Interviewer: The target is precorrin-2 dehydrogenase from Saccharibacillus.

Target sequence: MTDYMPIMLDVRGMDVLLIGGGKIAGRKARQLAAGGAALTVISPEAGADILELEAAGKLRWIGREASEQDAAGYRLVYAASGDEALNERLAEATRGAGALVNVSSRAEAGNFIHPAVLRRGRLVVAASTSGAGPSAASALIRELDERFGDEYETFVEFLFFMRKQVRQKVEEPEIRHRLMRKLSERAILDQIRKQTFVPWSEAEADAWIAKEREEK

Starting minibinder: MRELFKALAKYYQKFMKIEGLNSEQKEILYLIFKMAAKDLAKKGLENASKEDLKAIFEKLYEALKSGPFADLENKEEFDRIFEELFEEFEELIE

This is the structural model for those sequences.
């Protein structure tokens, strides 16, 4: 069993290769394009997502069969064709060059995977069962989705705002950490859940920072 | 608009599977359908009218009737797929 290390990858401007033109490839293309990747898709066929994204300038589609040589120069490769032998050769070539490859049909042929994901604005929760089946990871995410609603988007946005205020106004790292820990306690989240929370102004943030830094 | 892209993708795939197409004909099909998709995306951003959509598909019609496809070995299959495309397109625009 592979012991995967979870990371959050910034793909903005990264050269990414996607091999495949079907529905699965289209969803990957949409995610990668939304992340700002410099995305190239090679496939003799293209589904609606790939046609739409290329027409909008969000990816480059090359309408031909791929070969393992097409992986040369890419740091991130998605082998999502229906040709398993081609996917294996792409994975071998990509790993041999020291790059990252995902193989949609057989995760162990590649060296990274995509987890199930819950997103609430800035909040991202990822779940993987490391080969116990994607259905189990998806079920966990659905439970979290039901338990952790839209209030978490508001809460995390508030924390983002306050982190900026604290960094701007407090130079001492240990005081910054203490203040942010206090804000992460459930009081604000409880106010949001009860619909009694009013977003703070900069003046209110300043007053709170001044008060709480003196208390310890 | 999503349904129009689905139709383009479906019929592109059907044309590309016709036996007897040479490499040049396949390249021209690829370029024709990329252009049609680009035209749809541009007009979708501008809130296209029925007339705009009809103009896009008339352009696609003329390109597919052009000389590169006039003397196909499997012309009958090409013409059948061609008719299916424009029947479905007319339904989607309505």
């Amino acid at each position: 069993m592979t012991d995967y290390m979870p990371i959050m990858l910034d793909v903005r401007g990264m050269d990414v290769l996607l091999i495949g033109g079907g529905k699965i490839a289209g969803r990957k293309a949409r995610q990668l394009a939304a992340g700002g990747a410099a995305l190239t898709v090679i496939s003799p066929e293209a589904g609606a997502d790939i046609l739409e994204l290329e027409a909008a300038g969000k990816l480059r589609w090359i309408g031909r069969e791929a070969s393992e040589q097409d992986a040369a120069g890419y740091r991130l490769v998605y082998a999502a064709s229906g040709d398993e032998a081609l996917n294996e050769r792409l994975a071998e070539a990509t790993r041999g060059a020291g790059a990252l490859v995902n193989v949609s049909s057989r995760a162990e042929a590649g060296n990274f995977i995509h987890p199930a994901v819950l997103r609430r604005g800035r909040l991202v929760v990822a779940a993987s069962t490391s080969g116990a089946g994607p259905s189990a990871a998806s079920a966990l995410i659905r439970e979290l989705d039901e338990r952790f609603g839209d209030e978490y988007e508001t809460f995390v946005e508030f924390l983002f705002f306050m982190r900026k205020q604290v960094r701007q106004k407090v130079e001492e790292p240990e005081i910054r950490h203490r203040l942010m820990r206090k804000l992460s306690e459930r009081a604000i989240l409880d106010q949001i859940r009860k619909q009694t929370f009013v977003p703070w102004s900069e003046a209110e943030a300043d007053a709170w920072i001044a008060k709480e830094r003196e208390e310890k | 608009m999503r349904e129009l892209f689905k139709a383009l993708a479906k019929y592109y795939q059907k044309f590309m599977k016709i036996e007897g197409l040479n490499s040049e004909q396949k390249e021209i099909l690829y370029l024709i359908f990329k252009m049609a998709a680009k035209d749809l995306a541009k007009k979708g951003l501008e809130n296209a009218s029925k007339e705009d959509l009809k103009a896009i598909f008339e352009k696609l019609y003329e390109a597919l009737k052009s000389g590169p496809f006039a003397d196909l070995e499997n012309k009958e299959e090409f013409d059948r797929i061609f008719e299916e495309l424009f029947e479905e397109f007319e339904e989607l625009i309505e």

Designer: All structures and outcomes here are computed, with each effect reflecting how a model rates the predicted interface rather than any measurement.

Interviewer: What does K34I+K38V do to the binder?

Designer: Predicted affinity is far lower. K34, on the second helix, forms a salt bridge with target E54 and lies against target W61, while K38 grazes target A55. The mutant has no reliable placement, perhaps because short, branched hydrocarbons cannot replace lysine's reach and charge beside a glutamate.

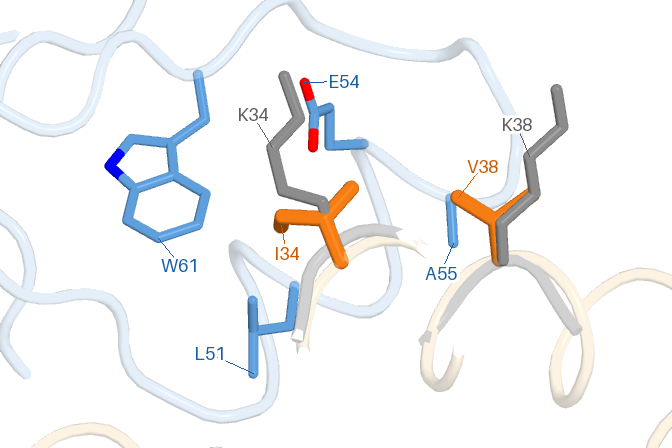
K34I+K38V overlaid on the earlier pose near target L51, E54, A55 and W61, with old side chains gray, new ones orange and target residues blue. Here and below, any dashes link polar atoms that lie close in one sampled model; only those that persist from model to model count as bonds in the text.

Interviewer: And M16R+E94S?

Designer: This mutant is expected to be a stronger binder and becomes the best design so far. M16, on the first helix, has no consistent contact, whereas the longer arginine reaches P44 in a target loop. Position 94 stays off the interface. The new contact plausibly explains the gain, though the substitutions are not tested separately.

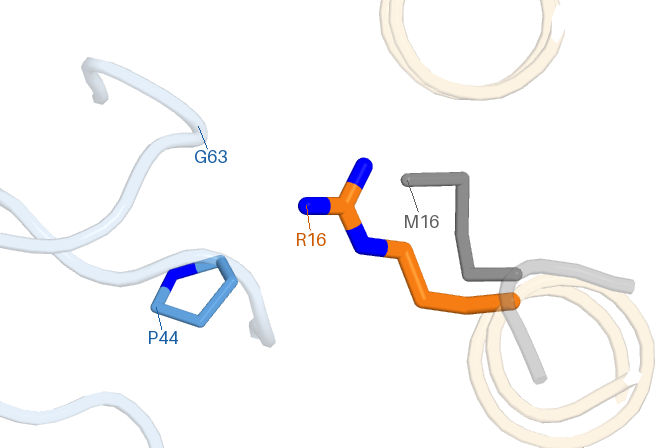
M16R with target P44 and G63.

Interviewer: What about R16M+A37Y?

Designer: The pair is predicted to destabilize the complex greatly. R16 had rested on target P44 and A37 on target L51, and now no dependable pose emerges. Since the starting design tolerates methionine at 16, I suspect the tyrosine, which may not fit where alanine meets the target helix.

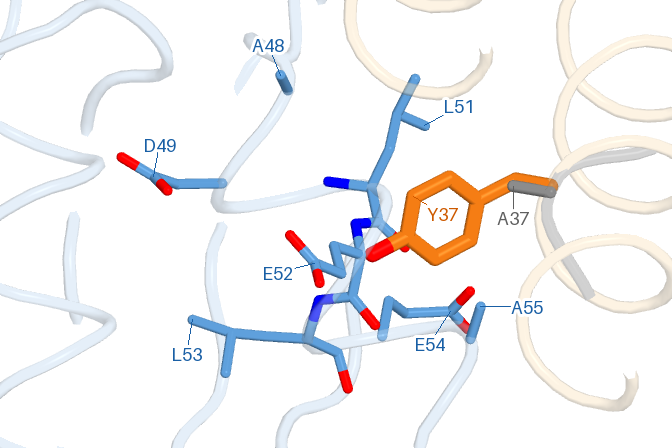
A37Y overlaid on the earlier pose beside target A48, D49 and L51 through A55.

Interviewer: How does R2Y+A37Q fare?

Designer: It is expected to be a much weaker binder. R2 makes salt bridges with target D49 and E52, despite the like charge of target R30 nearby. Tyrosine cannot supply that pairing, and glutamine adds bulk beside target L51. Either could explain why the model cannot place this mutant with confidence.

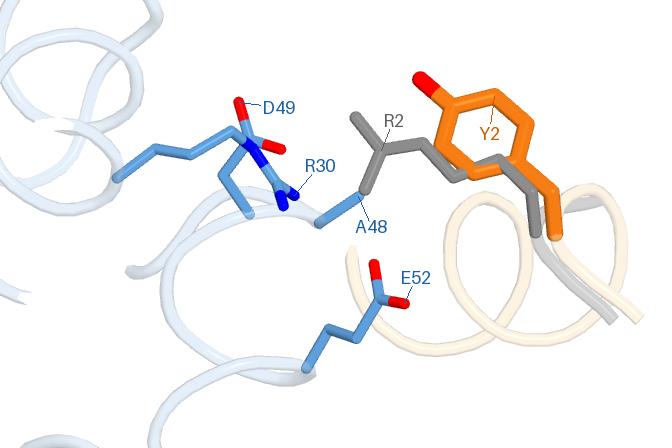
R2Y overlaid on the earlier pose near target R30, A48, D49 and E52.

Interviewer: What happens with R2E+F5H?

Designer: Predicted affinity falls sharply, and the pose becomes uncertain. Glutamate at 2 might suit target R30, but it would face the acidic D49 and E52. F5 lies across target L51 and E52, and histidine offers a smaller, more polar surface for that leucine.

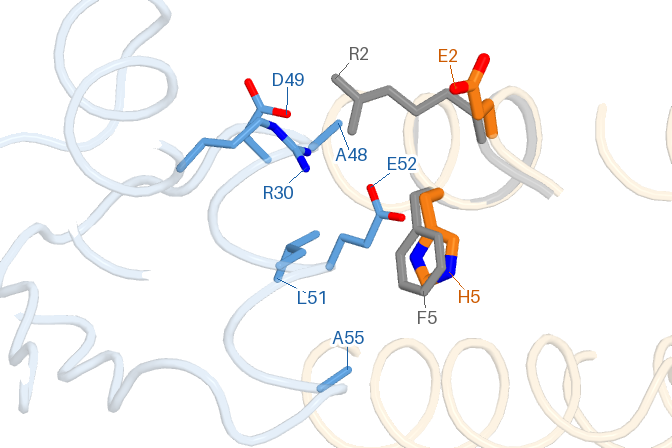
R2E+F5H overlaid on the earlier pose near target R30, A48, D49, L51, E52 and A55.

Interviewer: And K34F+A37T?

Designer: Together they are predicted to be very harmful. In the best design so far, K34 pairs with target E54 and hydrogen bonds to the backbone of target W61. Phenylalanine can do neither, and branched threonine may crowd target L51. No convincing complex remains to show which matters more.

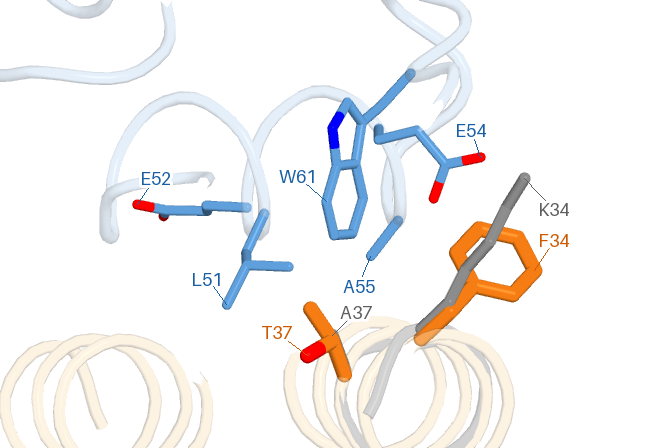
K34F+A37T overlaid on the earlier pose near target L51, E52, E54, A55 and W61.

Interviewer: What does Y12M+Y30W do?

Designer: Predicted affinity is much lower, with no settled pose. Both tyrosines touch target W61. Y12 also meets target E45 and hydrogen bonds to the backbone of P44, while Y30 bonds to the W61 backbone and covers target I62 and G63. Methionine and tryptophan both lack the hydroxyl that probably anchors these rings.

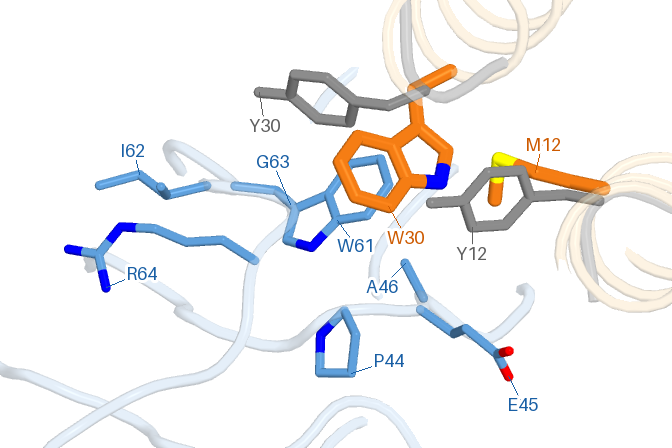
Y12M+Y30W with target P44 through A46 and W61 through R64.

Interviewer: How about F5P+A41V?

Designer: A far weaker binder is expected, and its position is unresolved. Proline removes the ring covering target L51 and E52 and may distort the binder's first helix. A41 sits against target A55, where valine's branching could also be awkward.

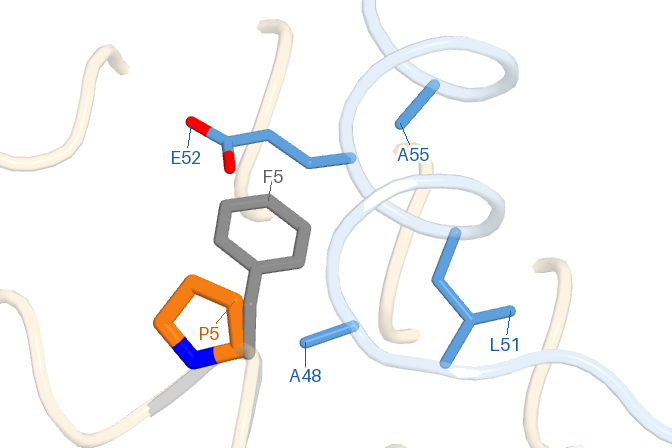
F5P overlaid on the earlier pose near target A48, L51, E52 and A55.

Interviewer: What comes of Y12F+K17M?

Designer: This is predicted to destabilize the complex severely, leaving no trustworthy pose. Phenylalanine keeps the ring but cannot hydrogen bond to the backbone of target P44. K17 only brushes target E45, so I lean toward the missing hydroxyl as the cause, though losing a positive charge near that glutamate may contribute.

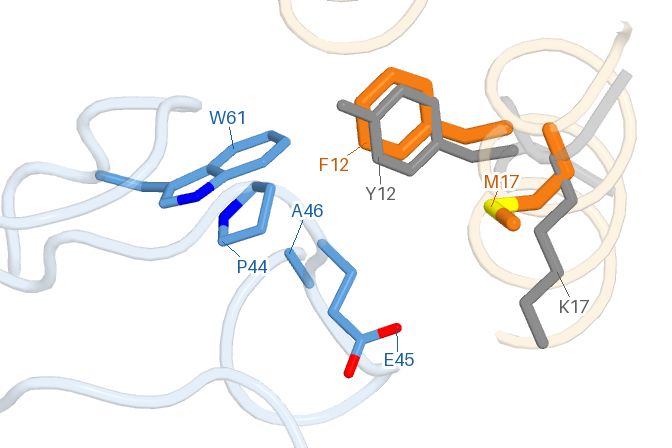
Y12F+K17M with target P44, E45, A46 and W61.

Interviewer: And F5I+K38D?

Designer: Predicted affinity drops steeply, and the model finds no reliable arrangement. Isoleucine is hydrophobic but lacks the broad face F5 presents to target L51 and E52. Aspartate replaces a lysine skimming target A55 and may be repelled by nearby target E54.

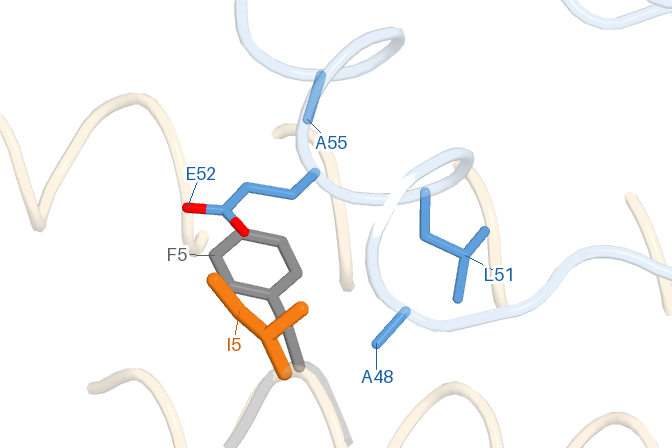
F5I overlaid on the earlier pose near target A48, L51, E52 and A55.

Interviewer: What is the effect of K6Y+Y12V?

Designer: The combination is predicted to be highly harmful. K6 had leaned on target A48, and Y12 had spanned target P44, E45 and W61. The mutant's placement is uncertain, but valine is probably too short to fill that space, and its side chain cannot hydrogen bond.

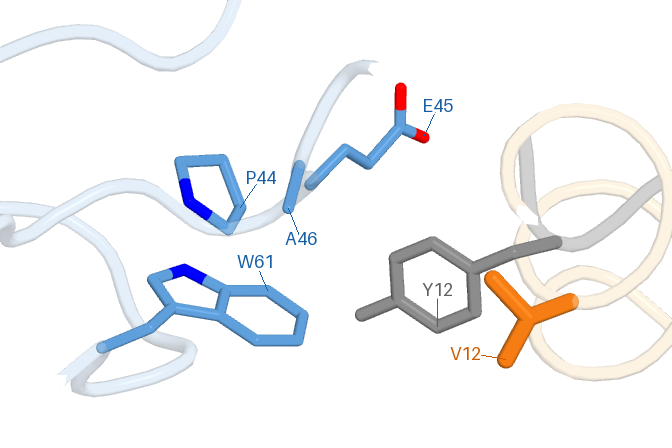
Y12V with target P44, E45, A46 and W61.

Interviewer: How does Q13N+F89H fare?

Designer: Predicted affinity is higher, so both substitutions carry forward. Q13 hardly reaches target E45, whereas asparagine settles against it and hydrogen bonds to the backbone of target A46. The shorter amide seems to fit this loop better. Elsewhere, R16 gains a bond to the backbone of target G63, K38 closes onto target A55, and K34 loses its bond to target W61. Position 89 stays off the interface, though an indirect effect is possible.

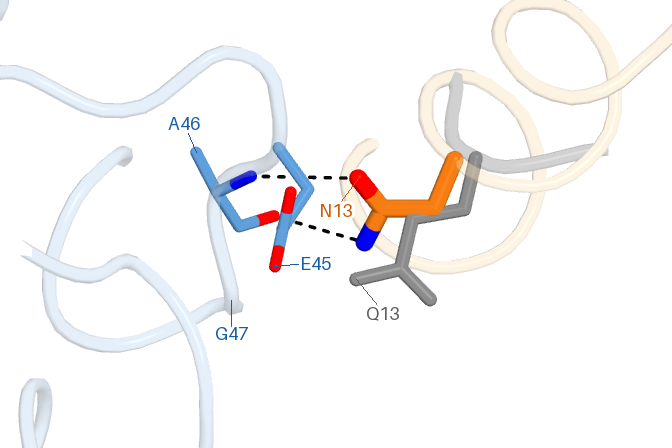
Q13N with target E45, A46 and G47.

Interviewer: What about Y12W+K34R?

Designer: It is expected to bind far more weakly than the best design so far. Tryptophan keeps the backbone bond to target P44 and the contact with W61, but touches A46 instead of E45. Arginine keeps the salt bridge to target E54 and meets W61. R16 trades its bond to target G63 for contact with E45. These modest shifts do not explain so large a loss, though they suggest that keeping the bond at 12 is not enough.

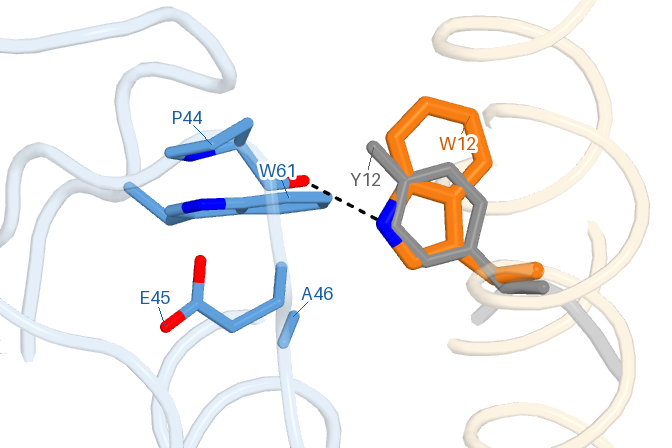
Y12W with target P44, E45, A46 and W61.

Interviewer: And K38R+A41Y?

Designer: The pair is predicted to stabilize the complex, giving a new best design so far. R38 keeps the lysine's contact with target A55 and forms a salt bridge with target E54, which K34 gives up. Y41 extends the contact from target A55 to A56. Arginine's reach and a ring lying over small alanines both look suitable, but I cannot divide the credit.

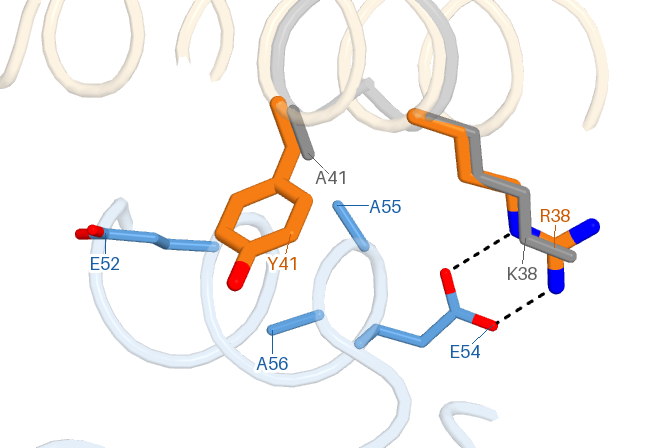
K38R+A41Y with target E52, E54, A55 and A56.

Interviewer: What does A36I+E58Q do?

Designer: It is predicted to be harmless, with affinity about unchanged, and is not carried forward. Neither binder position, on the second and third helices respectively, touches the target consistently before or after.

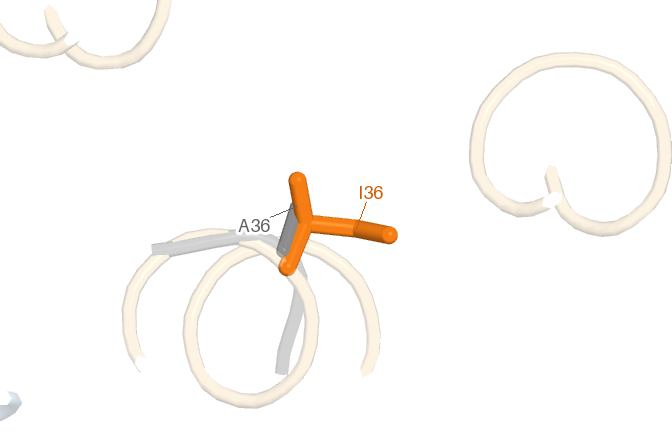
A36I, with no target residue close enough to be drawn.

Interviewer: Which design comes out best overall?

Designer: The one carrying Q13N+M16R+K38R+A41Y+F89H+E94S. Its modelled interface is confident, and its predicted affinity is far above the starting design's.

Its sequence is: MRELFKALAKYYNKFRKIEGLNSEQKEILYLIFKMAARDLYKKGLENASKEDLKAIFEKLYEALKSGPFADLENKEEFDRIFEELFEEHEELIS

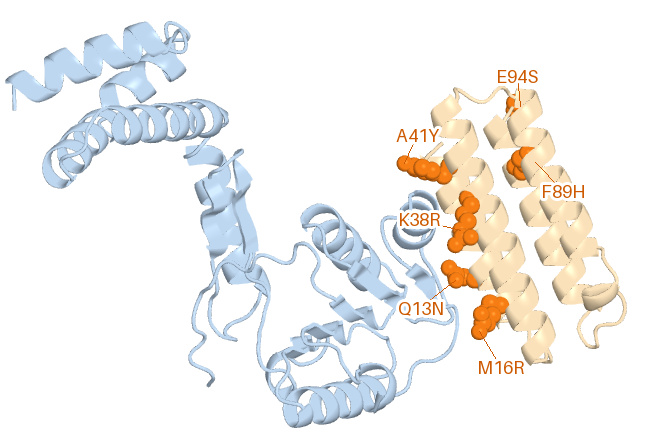
The final complex, with the target pale blue, the binder pale orange and side chains that differ from the start as orange spheres.

Interviewer: What does this target want from a binder?

Designer: The predictions favor two helices covering the target's 44–47 loop, the following helix and the strand around W61. Because substitutions come in pairs, individual preferences are inferences.

Along the target helix, they favor positive residues at binder positions 2 and 38, facing D49, E52 and E54, with phenylalanine at 5 over L51 and tyrosine at 41 over A55 and A56. Small A9 fits against target G47 and A48, though it is never varied. At the loop and strand, they favor tyrosines at 12 and 30 and asparagine at 13, which bond to the target backbone, along with R16 against target P44 and K34 against target E54 and W61.

The predictions argue against acidic residues at 2 or 38, anything larger than alanine at 37, and replacing F5, Y12, Y30 or K34, even with a similar side chain.